The target was a bacterial Pirin N-terminal domain-containing protein.

Target sequence: MLMFHHRDRRGAFDHGWLKTYHSFSFGEFYDPNRMRFRTLRVMNEDYVLPGQGFGMHPHRDMEILTYVISGSIEHRDSLGSRGVISAGEWQRMTAGSGILHSEYNPSSEEQLHLYQIWLLPNQKGLPPSYEQRVFAPLEQTGWRWIASIDGRNDSLKIHQDSSLLRGRIDAGQTLHHPLAAGRGAWVQAVAGDLVVNGQRLLPGDGLAVEDESQLELVATVDSEVLAFDLA

Starting binder sequence: DIKKILEEVLKKLIKSLIKMLKAFIEYLKDILNDKDLDEEEKEEEIEEFLEEFKEDFFISLDRHLKELKNIEEDEEEEDSR

Predicted complex (target, then binder):
Amino acid sequence: MLMFHHRDRRGAFDHGWLKTYHSFSFGEFYDPNRMRFRTLRVMNEDYVLPGQGFGMHPHRDMEILTYVISGSIEHRDSLGSRGVISAGEWQRMTAGSGILHSEYNPSSEEQLHLYQIWLLPNQKGLPPSYEQRVFAPLEQTGWRWIASIDGRNDSLKIHQDSSLLRGRIDAGQTLHHPLAAGRGAWVQAVAGDLVVNGQRLLPGDGLAVEDESQLELVATVDSEVLAFDLA
Amino acid sequence: DIKKILEEVLKKLIKSLIKMLKAFIEYLKDILNDKDLDEEEKEEEIEEFLEEFKEDFFISLDRHLKELKNIEEDEEEEDSR
């Protein structure tokens, strides 16, 4: 069963310094039919002007991943962690028992484009932590493991039975991901033009997948996706 | 007119906050009326939703206040020319 989430049906807000799109209910966007998909609670696509960002704010009991599409973002937190990630790079923050952090675009000239992702943790009160990672580039059609419960394939460790994979699919090629019985998937189109299990996706589109034995991704042009394999 | 622009952003903020409070109240009513939840489950759902609402409320407030600040700063730069 496929549920298509058209990019134009996201909660869209323009504050000048921030343009943001919410796939699920978040902030002032509320849709009781789109609170989450399984453990995936937030899928936000943000554009942040140079020098702008989010001041110190709290999180608790959440697994938070940030993916920079273009530009750079600087993270600072109450644990004393500081980090800058740039295009193609990832960070994971486990909020656990509580953390304060800020996130801003450190460039004076370049706009920041990113995805921010929240996954519900499998237990409350975990020790807060922060990690960032630069993954080896995909040189051909295939998957890069980004996050998993056990850190397999050199992925970031998250505290939920979920896996996040970054997919590259070259034009005219097909990529597959098997889904075990009872698992669901969310596919987020980041770039290109592709068909997932018969549903066309363009950048910003999402697809919720249930009761399927696999993901089949067929690219019309060079494409990039984020695939979530969810309990 | 700068004053008119600031008034529109403030109206947008007020509308947003009111909409959030209405949605919050409706969700609380749904939890309280859920026949499949016992009292302990209802209390747990309410507590979790309150934490999410506080985050959403703060996020919305911060975004709009920062928008107002940016307009105010642009006006000051224009006046100093």

Every structure and binding outcome described here was predicted by computation, not measured.

M20R+A23F+N70F had far lower predicted affinity than the starting design, which remained the incumbent. On the binder's first helix, M20 had rested against target G27 and E28, and A23 against target Y30. N70, on the second helix, had only grazed target W17 and Q52. The mutant could not be placed reliably, so crowding by the larger side chains was only a possible explanation.

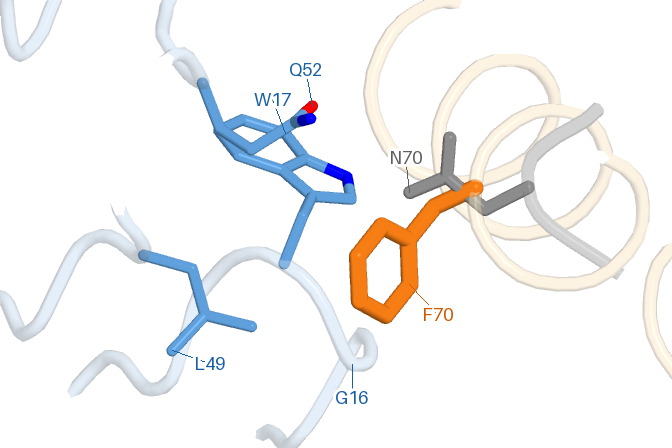
N70F beside target G16, W17, L49 and Q52, with the old side chain gray, the new one orange and target residues blue. Dashes in these pictures mark polar contacts in a single prediction; only those that persist from model to model count as bonds in the text.

D56V+R63K also ranked far worse. On the second helix, D56 had touched target F26 and G27 and hydrogen-bonded to the G27 backbone. R63 had lain along target H15, W17 and L18, bonding to H22 and, through a backbone hydrogen bond, to W17. Valine has no polar side-chain atoms and lysine has fewer donors than arginine, but no dependable pose showed which change mattered.

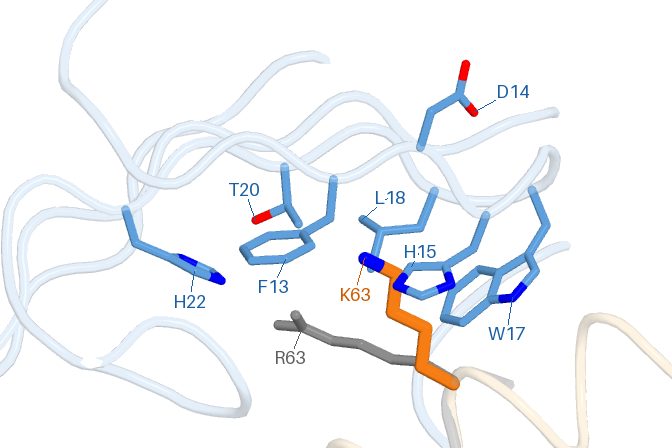
R63K laid onto the earlier design's pose, near target H15, W17, L18 and H22.

D56E+S60E was expected to reduce affinity sharply and left the binding position uncertain. It lengthened the acid facing target F26 and G27 and added another where binder S60 had brushed target E28. Repulsion from that glutamate may have contributed.

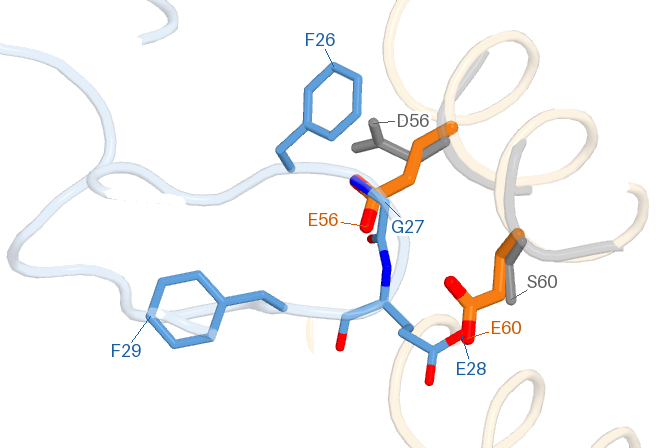
D56E+S60E laid onto the earlier design's pose, beside target F26, G27, E28 and F29.

For M20A+E67W, predicted affinity was much lower. Alanine removed most of the side chain that had covered target G27 and E28. Tryptophan replaced a second-helix glutamate that had touched and hydrogen-bonded to target H15. Either loss could have unsettled the complex, which was not modelled convincingly.

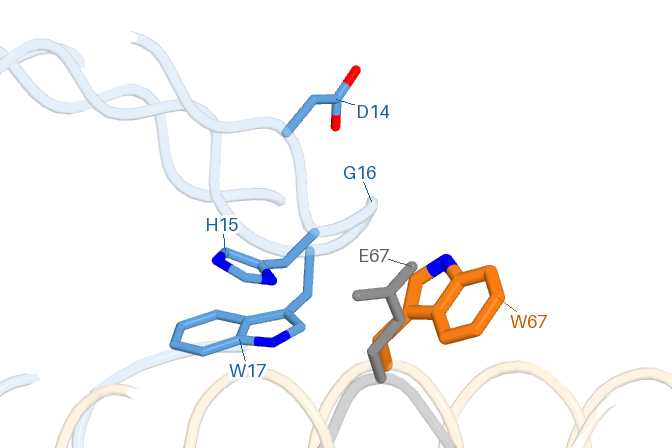
E67W laid onto the earlier design's pose, near target D14, H15, G16 and W17.

M20L+E67H ranked far worse as well, again without a trustworthy pose. Leucine preserved hydrophobic character beside target G27 and E28, and histidine could in principle still bond to target H15. The result suggested that at least one site needed something more specific, such as methionine's flexibility or glutamate's charge.

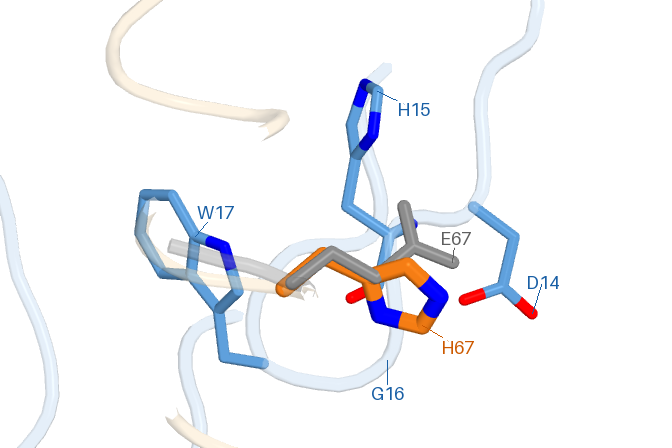
E67H laid onto the earlier design's pose, beside target H15 and its neighbors.

H64F+K66R was expected to reduce affinity. On the second helix, H64 had leaned against target H15, while K66 had touched target W17 and bonded to the G53 backbone. Phenylalanine kept a ring but gave up its polar atoms, and arginine kept the positive charge. The mutant's placement was too uncertain to reveal new contacts.

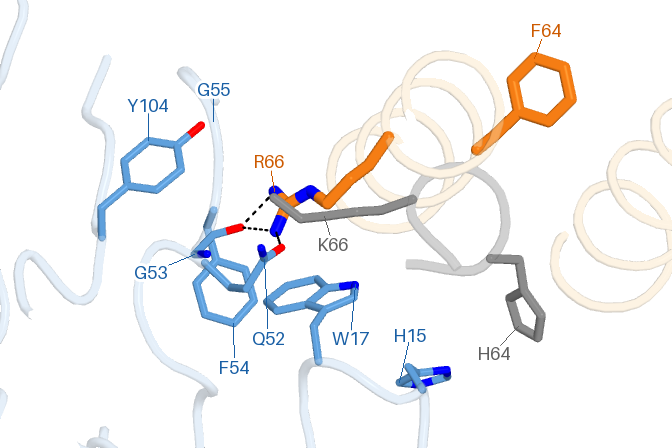
K66R+H64F with target H15, W17, G53 and Y104.

A23T+H64Q ranked worse, and the starting design stayed in place. Threonine put a branched, polar group where alanine had met target Y30, and glutamine removed the ring beside target H15. Both could have disturbed close packing, although no reliable pose confirmed this.

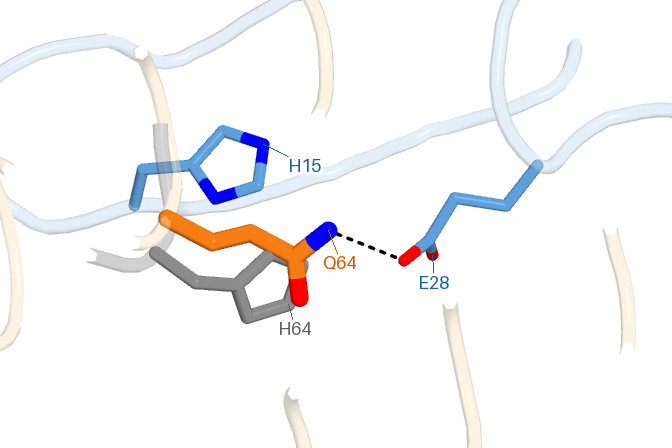
H64Q near target H15 and E28.

With D56N+R63T, predicted affinity was higher, and this mutant became the incumbent. N56 still touched target F26 and G27 but lost the bond to G27. T63 kept target H15 and W17, including the backbone hydrogen bond, and gave up L18 and H22. Elsewhere, binder E26, E48 and E55 gained packing with target Y30, K124 and P58, respectively, while binder I59 lost target F26.

The side-chain bonds of D56 and R63 were therefore dispensable, at least together. A shorter residue at 63 and a neutral, aspartate-sized one at 56 may have let the helices settle better, but neither was tested alone.

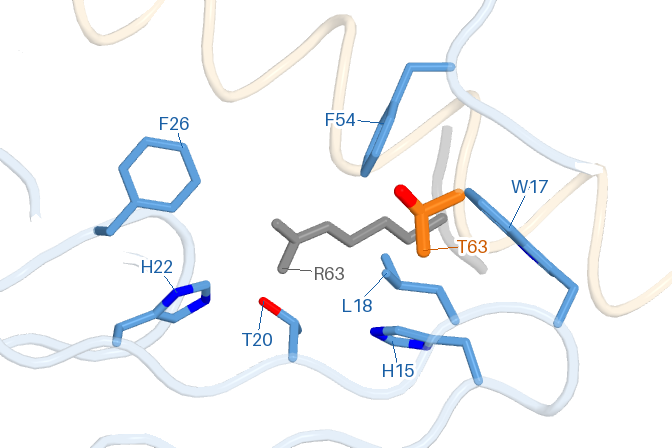
R63T among target H15, W17, L18 and H22.

H64Y+K66R was expected to enhance affinity and was carried forward. Y64 maintained the contact with target H15 and added a hydrogen bond to target E28. Like the lysine in the incumbent, R66 touched target W17 and bonded to Y104; it traded packing with G53 and Y104 for a bond to the G53 backbone. Binder K12 lost its bond to the target D14 backbone.

K66R had also appeared in the lower-ranked mutant with F64, which pointed to the tyrosine hydroxyl as useful. That comparison was imperfect because binder positions 56 and 63 had changed in between.

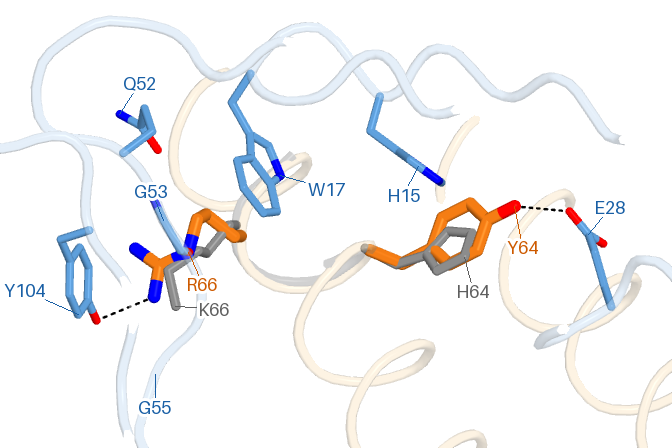
K66R+H64Y with target H15, W17, E28, G53 and Y104.

D30M+D62M+S80A ranked better and became the new incumbent. On the second helix, D62 had only skimmed target F54 and G55, whereas M62 settled against F54, G55 and H57. Binder F58 also gained contact with target H57. M30 merely brushed target Y30 and P32, and position 80 made no lasting contact before or after. Replacing a charge with a flexible hydrophobic chain beside the target's rings was the likeliest source of the gain, though it was not isolated.

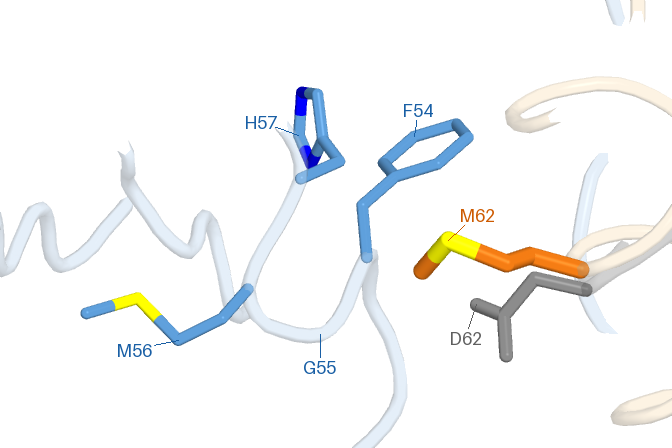
D62M beside target F54, G55, M56 and H57.

Predicted affinity was far lower for S16Q+E67Q. Q16, on the first helix, still touched target E28, and Q67 still touched target H15, but both had lost the hydrogen bonds their predecessors made to those residues. Glutamine can form such bonds, so the sites may have depended on serine's short reach and glutamate's charged acceptor group.

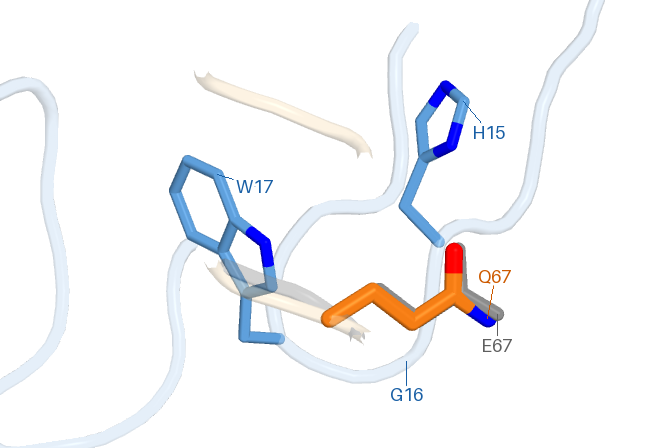
E67Q beside target H15, G16 and W17.

E26F+Y27M+E55G ranked far worse. In the incumbent, E26 had touched target Y30, and Y27 had touched target Y30 and M35. Binder E55 had lain against target P58 and H59, bonding to H59 and the R60 backbone. Glycine removed that side chain entirely and tends to destabilize helices, making it a plausible cause, but the mutant had no reliable pose to examine.

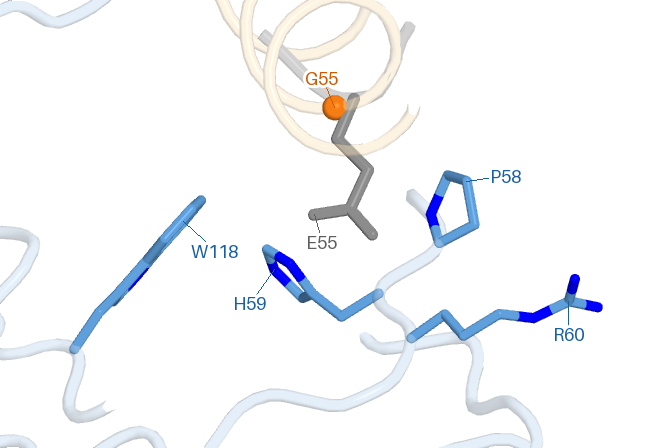
E55G laid onto the earlier design's pose, near target P58, H59, R60 and W118.

K19I+E47D was expected to reduce affinity greatly, and its placement was uncertain. Binder K19 had only grazed target E28, and E47 had made no persistent contact. Lost charge attraction or poorer helix formation was conceivable, but the contacts did not explain so large an effect.

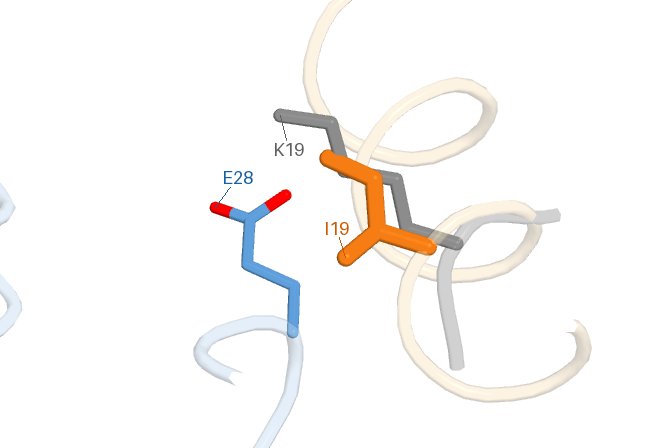
K19I laid onto the earlier design's pose, near target E28.

Y27L+F49Y+M62L left predicted affinity about unchanged, so the incumbent was retained. L27 preserved the contacts with target Y30 and M35, and Y49 brushed M35 as phenylalanine had. L62 kept target H57 but lost F54 and G55. Barring offsetting effects, position 27 did not need an aromatic ring, and position 62 tolerated another hydrophobic shape.

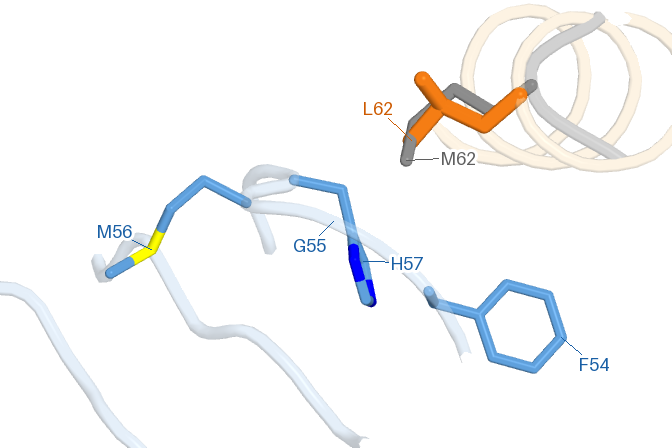
M62L beside target F54, G55, M56 and H57.

S16Y+E67V ranked far worse and yielded no credible pose. Tyrosine was much bulkier than the serine that had bonded to target E28, and valine could not replace the glutamate's bond to target H15. This agreed with S16Q+E67Q, though it again left the two positions unseparated.

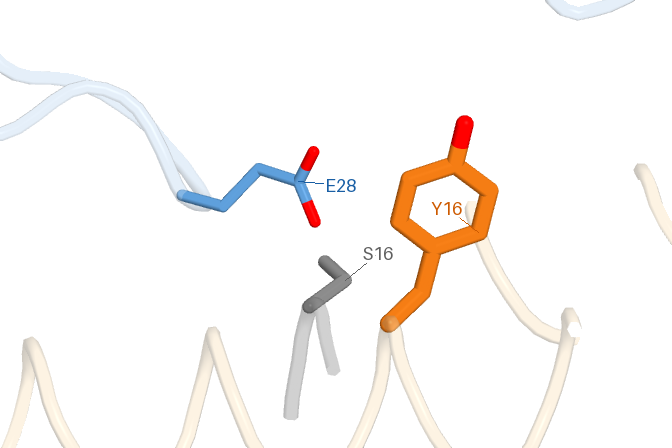
S16Y near target E28.

F49M+E52W had much lower predicted affinity. Binder E52 had formed a salt bridge with target R41, whereas W52 lay against target P58, H59, R60 and G98 in a shifted pose. M49 grazed target R60 instead of M35. Binder E26 lost target Y30, and binder E48 lost its packing and salt bridge with target K124. The new aromatic contacts apparently did not compensate for the lost charge pairs and displacement.

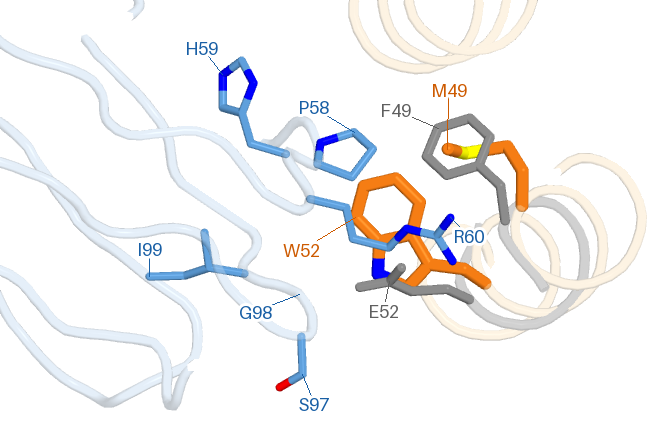
E52W+F49M near target P58, H59, R60 and G98, with the old binder laid onto the new pose.

F49Y+R66A ranked about level with the incumbent and was not adopted. Y49 now made fuller contact with target M35. A66 still touched target W17 but lost arginine's bonds to target Q52, Y104 and the G53 backbone. Those bonds may have been worth little, as exposed hydrogen bonds often are, or Y49 may have offset their loss.

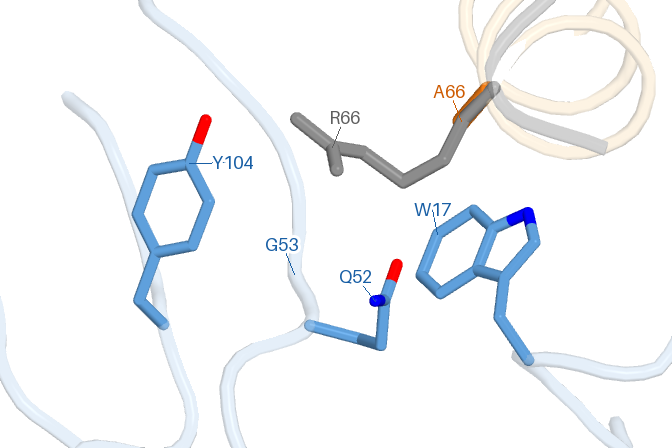
R66A with target W17, Q52, G53 and Y104.

E48F+E52A+T63N was expected to reduce affinity severely. It removed the glutamates that had paired with target K124 and R41 and replaced the threonine against target H15 and W17. No dependable pose emerged. The result fitted a need for those salt bridges, although N63 could also have contributed.

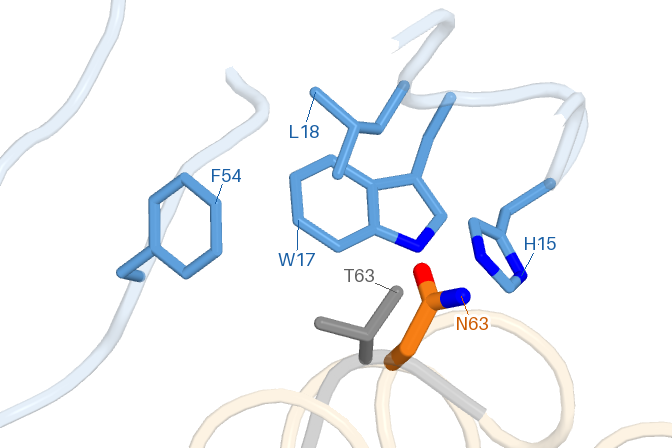
T63N laid onto the earlier design's pose, near target H15, W17, L18 and F54.

The best design overall carried D30M+D56N+D62M+R63T+H64Y+K66R+S80A. It ranked far better than the start, and its interface was predicted with confidence.

Final binder sequence: DIKKILEEVLKKLIKSLIKMLKAFIEYLKMILNDKDLDEEEKEEEIEEFLEEFKENFFISLMTYLRELKNIEEDEEEEDAR

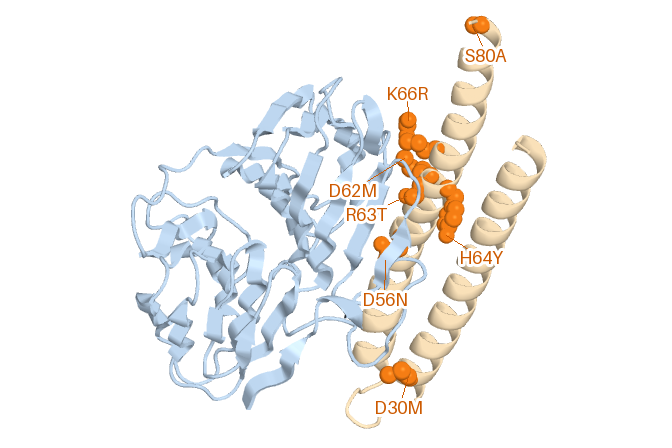
The final complex, with the target pale blue, the binder pale orange and side chains that differ from the start shown as orange spheres.

Taken together, the predictions favored a hydrophobic patch on the binder's second helix, flanked by well-placed polar groups. F58, I59 and M62 jointly covered the target's F54 to P58 stretch, with leucine apparently tolerated at 62. They favored a compact threonine at 63 against target H15 and W17, together with a neutral asparagine at 56 beside target F26. Tyrosine at 64 bridged target H15 and E28. Binder glutamates at 48, 52, 55 and 67 suited target K124, R41, H59 and H15, respectively.

On the first helix, the predictions favored a small hydrogen-bonding serine at 16 and methionine at 20 for the target's G27 and E28. Against target Y30, they favored alanine at 23 and a large hydrophobic residue at 27. Binder position 66 appeared permissive despite its hydrogen bonds, and position 49 accepted either phenylalanine or tyrosine.

The changes to avoid were replacing those interface glutamates, enlarging binder positions 16 or 23, replacing M20, and adding negative charge near target E28. Because every mutant combined substitutions, these preferences remained inferences about individual positions.